# A nanobody on an endolysin loop

The starting design is a 120-residue nanobody that sits against a long loop of its target, an endolysin. All three of its CDRs take part, along with some of the framework.

Target sequence: MLVARPDPIGIVTACNGDTKDVYAGQRFTRDECRARLEQRLIEHAEPVLTCTPGLRGRTYQLAAAVSFAYNIGPRAYCGSTTARRFNAGDWRGACRAINESDNGRPQWVTAGGRVLPGLVKRRATERAICERGL

Starting nanobody: QVQLQESGGGSVQAGGSLRLSCVASGSILRLQIMDWYRQAPGKQRELVAGIGTDGVTYYGDFVKGRFTISRDNAKNTVYLQMDSLKPEDTAVYYCAADLGREGGSDPDYWGHGTQVTVSS

The predicted pose of the binder on its target:
Amino acid sequence: MLVARPDPIGIVTACNGDTKDVYAGQRFTRDECRARLEQRLIEHAEPVLTCTPGLRGRTYQLAAAVSFAYNIGPRAYCGSTTARRFNAGDWRGACRAINESDNGRPQWVTAGGRVLPGLVKRRATERAICERGL
Amino acid sequence: QVQLQESGGGSVQAGGSLRLSCVASGSILRLQIMDWYRQAPGKQRELVAGIGTDGVTYYGDFVKGRFTISRDNAKNTVYLQMDSLKPEDTAVYYCAADLGREGGSDPDYWGHGTQVTVSS
Repeated sequence: MLVARPDPIGIVTACNGDTKDVYAGQRFTRDECRARLEQRLIEHAEPVLTCTPGLRGRTYQLAAAVSFAYNIGPRAYCGSTTARRFNAGDWRGACRAINESDNGRPQWVTAGGRVLPGLVKRRATERAICERGL
Repeated sequence: QVQLQESGGGSVQAGGSLRLSCVASGSILRLQIMDWYRQAPGKQRELVAGIGTDGVTYYGDFVKGRFTISRDNAKNTVYLQMDSLKPEDTAVYYCAADLGREGGSDPDYWGHGTQVTVSS
């Protein structure tokens, strides 16, 4: 079920100025943020790397995929257009499919039949992370 | 099982306005999302706007505030107010609807389309 779950790994929080795993007033450089993100990803990346092994070494795409898979479920992730395109080497197309169909329609943004603004924002954030360095 | 009927298309000069309507009928109790798409000759069908039963909306990037989708749940009707029309808005406009299933990217039901023509 797609719900507005907390960012369980702190991927968005740690690198976007939120305070999970960061003391008040402490800021991280980009390199420090990347290193902390990679450490957290080890704990949650296995299901994602099982079906999309080409993400190994692609820190931002892996982080986005882990956040996405955690929210929608690993089985749904592995069956998604995003996973298929990662496995085909279509990195930009995979990132786009996190929140957008080929026709431009938002996707992965509903729960219980309703479009949830919290999911719209989450998908957009995950896509933005995914597109870093592409 | 579900029928969607568009109306309100026609010809208008650039800068003008049109209001499209789409009425849903048939086995409609579970419809959750209604959309407008458009397709110009030789181009892919693309999202114009969508709206859920609770009024949450989304728009295609090209809209840039020119169009407004709205919905009357009691009449099972969705509207598209199109303002500041440009010749590039010329297309067949389709109403679409679906159940709002998680991960679903394509609507389940489609109307027959209504032509919108914007002249210079």

Numbering runs sequentially along each chain and follows no antibody scheme. Nothing here is measured in a lab: structures and outcomes alike are computer predictions.

The binder's D35 and D98 form salt bridges with target R105, while its Y58 hydrogen-bonds to that arginine and its P107 lies against it. Framework residues meet target N103, and CDR1 and CDR2 reach the target's stretch from G113 to P117.

## Around the target's R105

The binder's S105, in CDR3, rests against target Q107. S105G: keep or toss, binding-wise? Keep; predicted binding improves, and this design becomes the running best. The glycine's backbone hydrogen-bonds to target R105, and binder D106 gains a bond to target S101, although two framework bonds to target N103 go. Having no side chain probably lets CDR3 settle more comfortably against the loop.

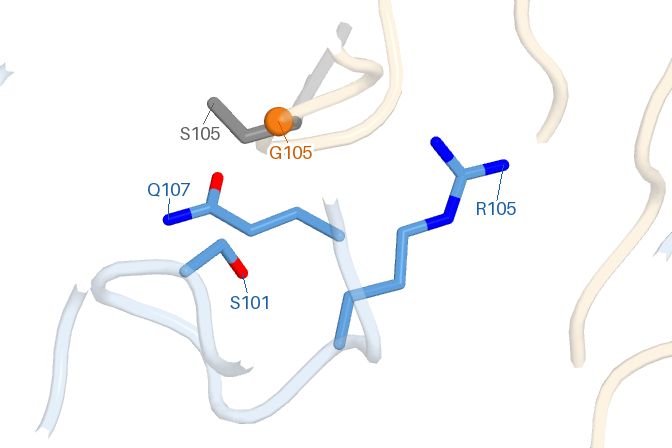
S105G near target S101, R105 and Q107, with the old side chain in gray, the new in orange and target residues in blue. The close-ups each come from a single predicted structure, whose polar contacts are dashed; the description keeps to bonds found in a majority of the models.

In CDR1, D35 makes its salt bridge with target R105. Would D35N hurt the binder's grip? Yes, it is predicted to weaken binding greatly. Asparagine is about the same size but neutral, and it hardly reaches the arginine. The missing charge is likely part of the cost.

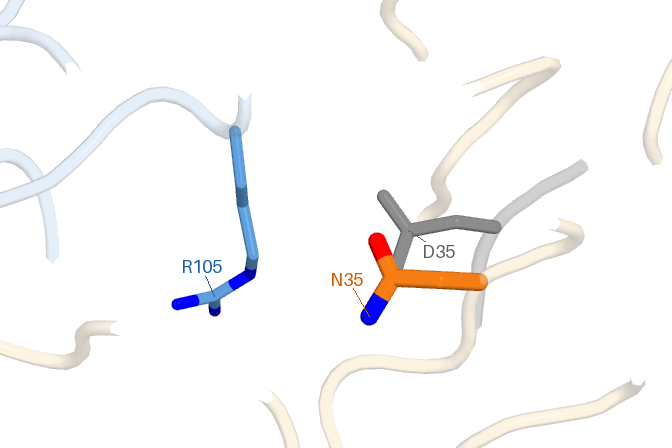
D35N beside target R105.

D35E gives that same salt-bridging aspartate an extra carbon. Does this variant lose affinity? Yes, a great deal of predicted affinity is lost. The glutamate still pairs with target R105, but binder I33 loses contact with target R105 and T110. Charge alone seems insufficient, perhaps because the longer chain shifts its neighbors.

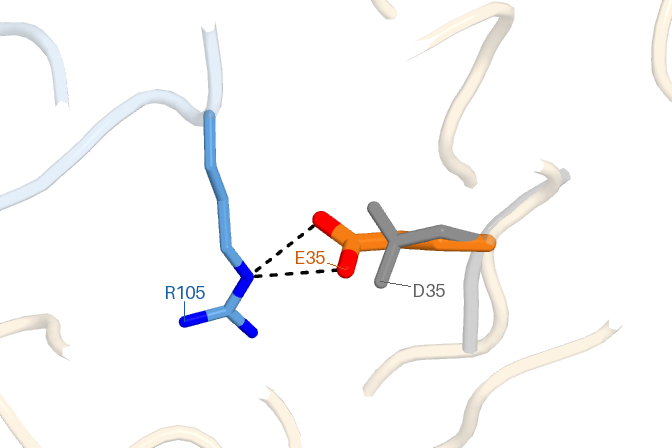
D35E beside target R105.

Y58, in the binder's CDR2, now lies against target P106 and V115. How does Y58R fare against the running best? It fares far worse in the prediction, with no reliable placement on the target. There are no new contacts to read, but a flexible, charged chain is plausibly a poor substitute for a ring on these nonpolar residues.

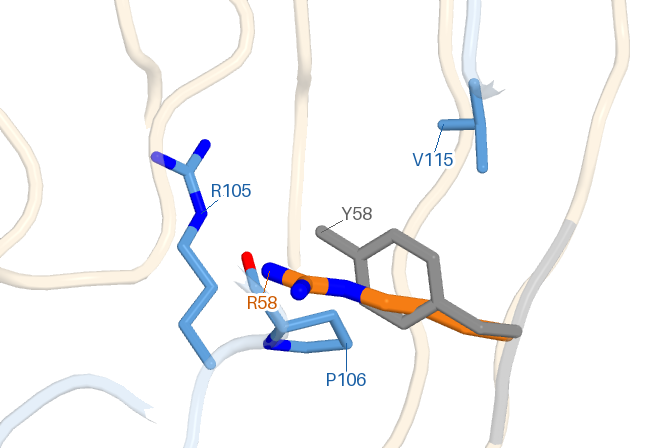
Y58R laid onto the earlier design's pose, with target R105, P106 and V115.

## Along CDR3

The binder's P107 sits against target R105. Is P107V worse at binding than the running best? Yes, it is computed to be worse. Valine only grazes target N103 and R105, and the hydrogen bonds of the preceding binder residues rearrange. Proline's ring restricts the backbone, so it may be holding CDR3 in shape.

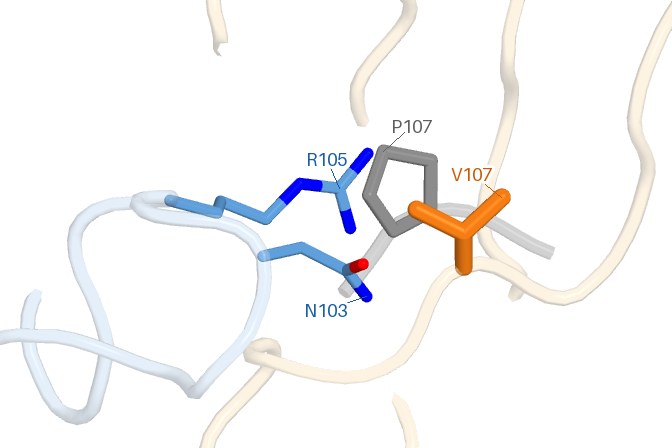
P107V with target N103 and R105.

The binder's G105 bonds through its backbone to target R105. Is G105T an upgrade? No, it is a large predicted downgrade. That bond survives, but binder I33 pulls away from target R105 and T110. Since glycine beats both serine and threonine, this position appears to prefer no side chain.

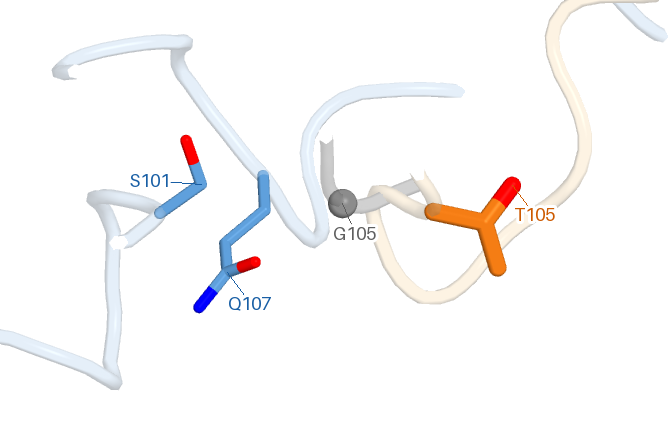
G105T with target S101 and Q107.

The binder's G103 shares a backbone-to-backbone hydrogen bond with target W108. Should we keep or toss G103L? Toss; modelled binding worsens sharply, and the complex has no trustworthy arrangement. Leucine may be too bulky where two backbones come so close, or may resist a bend that glycine allows.

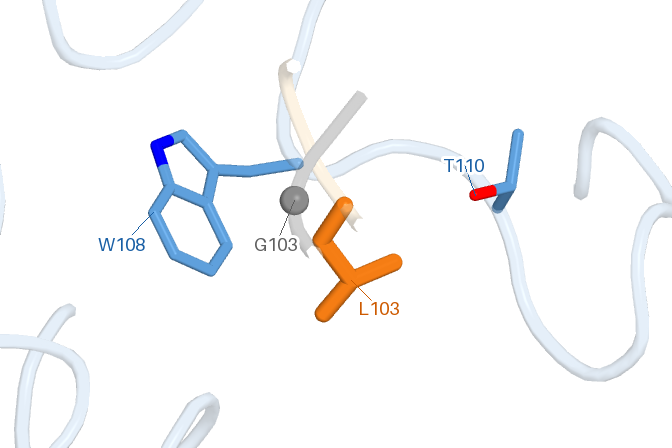
G103L with target W108 and T110.

## CDR2 and CDR1

Back at the binder's Y58, the ring covers target P106 and V115. Would Y58S loosen the binder's hold? Yes, the expected weakening is severe, and again no dependable pose emerges. A small polar residue and a long charged one both do badly, suggesting that the ring's broad surface matters.

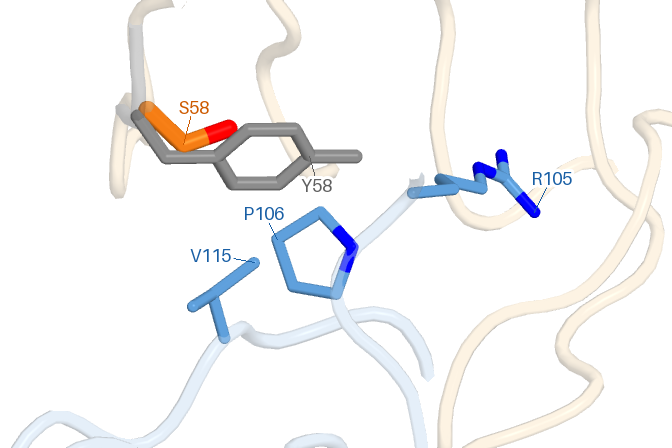
Y58S laid onto the earlier design's pose, with target R105, P106 and V115.

I33, in the binder's CDR1, touches target R105, T110 and G113. Does the I33T variant lose affinity? Yes, predicted affinity falls. Threonine retains only the contact with R105. Its hydroxyl may be unwelcome in a spot that was nonpolar, though the contacts alone do not settle the cause.

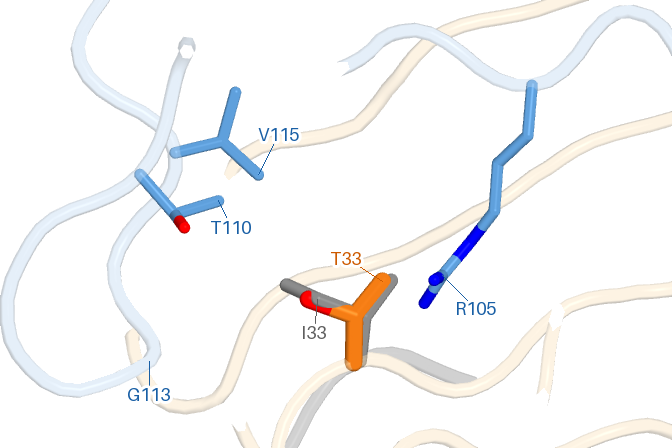
I33T with target R105, T110, G113 and V115.

The binder's G52, in CDR2, just brushes target G113 and V115. How does G52N compare with the running best? It is predicted to fare much worse. Asparagine makes only glancing contact with target R114 and V115. Binder D54 gains a salt bridge to R114, but binder Q32 and T53 lose bonds to the backbone of target G113. The added side chain probably nudges CDR2 out of position.

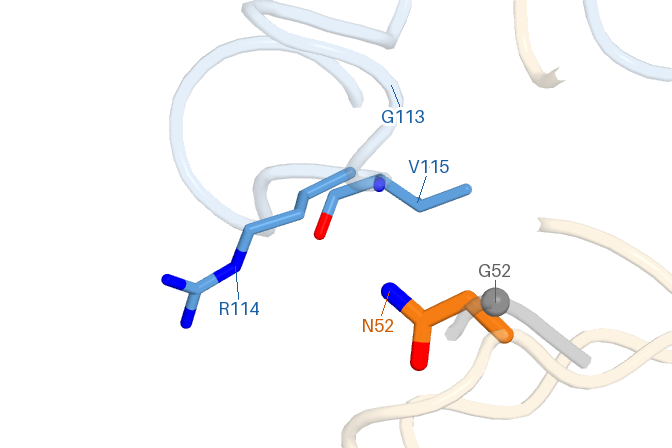
G52N with target G113, R114 and V115.

Next door, the binder's T53 lies against target G113 and bonds to its backbone twice, through main chain and hydroxyl. Is T53V worse at binding? No, it is about equivalent in the model, and the running best keeps threonine. The similarly shaped valine preserves the packing and the main-chain bond, so the hydroxyl looks dispensable.

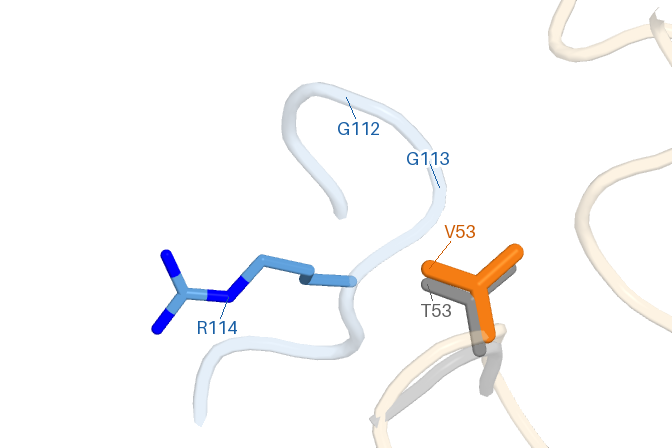
T53V with target G112, G113 and R114.

## Returning to CDR3 and CDR1

The binder's D106 hydrogen-bonds to target S101 and N103, while sitting near the like charge of target D102. Is D106N an upgrade? No, it is a steep computed downgrade. The like-charge pairing disappears, but only one bond to N103 remains. The carboxylate's hydrogen bonds apparently outweigh any repulsion.

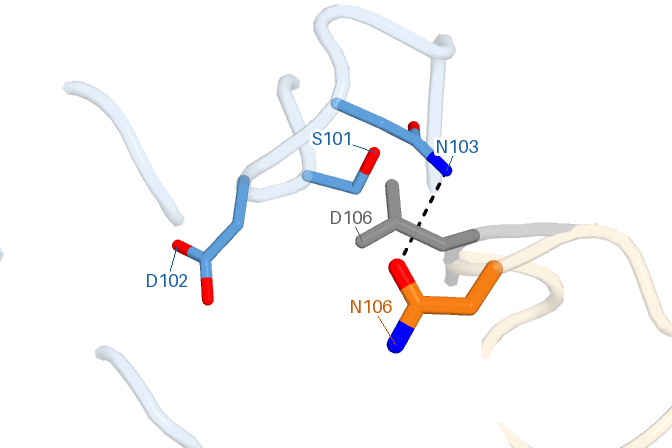
D106N with target S101, D102 and N103.

The binder's D35 still pairs with target R105. Is D35Q one to keep or toss? Toss; predicted binding is far poorer, with no convincing placement. Glutamine alters both charge and length, and together the three substitutions suggest that this position needs a short acid.

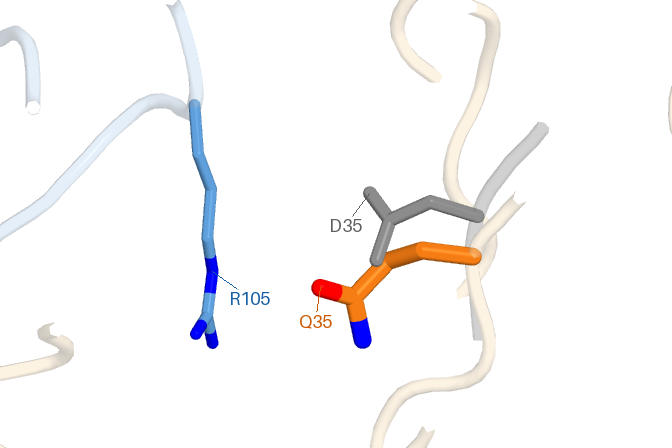
D35Q beside target R105.

Return to the binder's I33, against target R105, T110 and G113. Would I33P hurt the grip? No, it is predicted to improve it, and this design becomes the running best. Proline touches only G113, but binder D35 now packs against target R105. In the framework, Q44 bonds to the backbone of target D102, and L47 regains its backbone bond to target N103. Threonine also sheds contacts here and does worse, so the difference may lie in proline stiffening CDR1 while staying nonpolar.

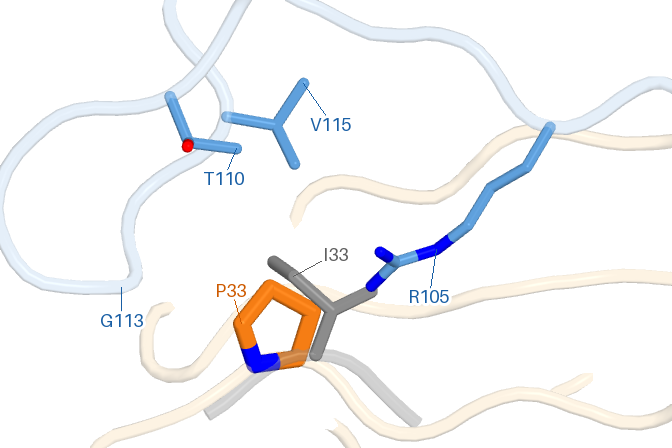
I33P with target R105, T110, G113 and V115.

In CDR3, P107 still lies against target R105. Does P107F lose affinity? Yes, the predicted loss is large, and no credible pose is found. Valine and phenylalanine both give up proline's backbone constraint, and the bigger side chain may also crowd the site.

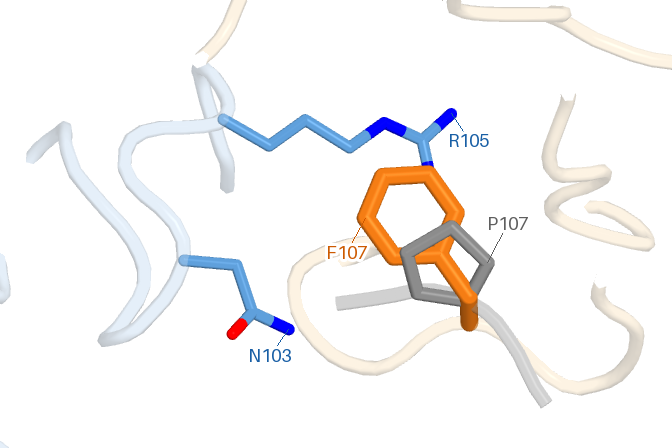
P107F with target N103 and R105.

## The whole interface

The best design overall carries S105G and I33P. It is predicted to bind far better than the start, with a confidently modelled interface.

Final nanobody: QVQLQESGGGSVQAGGSLRLSCVASGSILRLQPMDWYRQAPGKQRELVAGIGTDGVTYYGDFVKGRFTISRDNAKNTVYLQMDSLKPEDTAVYYCAADLGREGGGDPDYWGHGTQVTVSS

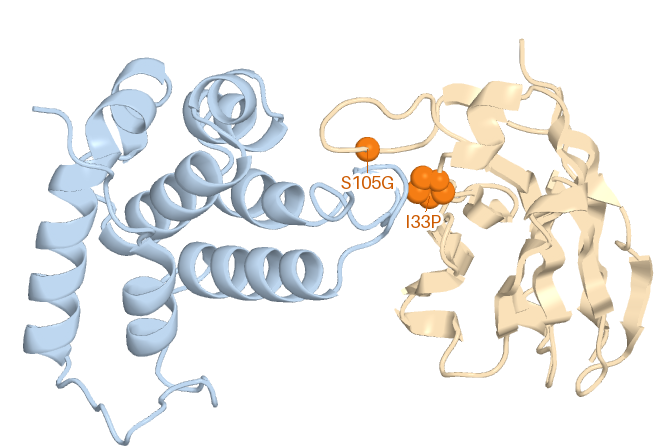
The final complex, with the target in pale blue, the binder in pale orange and the side chains that differ from the start as orange spheres.

What does this target want from a binder? The predictions favor surrounding its R105, with a short acid at binder position 35, proline at 107 and the untested D98 supplying a second salt bridge. They favor tyrosine at binder 58 over target P106 and V115, and aspartate at binder 106 facing target S101 and N103.

Backbone fit appears just as important. The predictions prefer glycine at binder positions 52, 103 and 105 and proline at 33, while 53 accepts threonine or valine. They argue against adding side chains at those glycines, neutralizing D35 or D106, lengthening D35, or giving up the rings of Y58 and P107.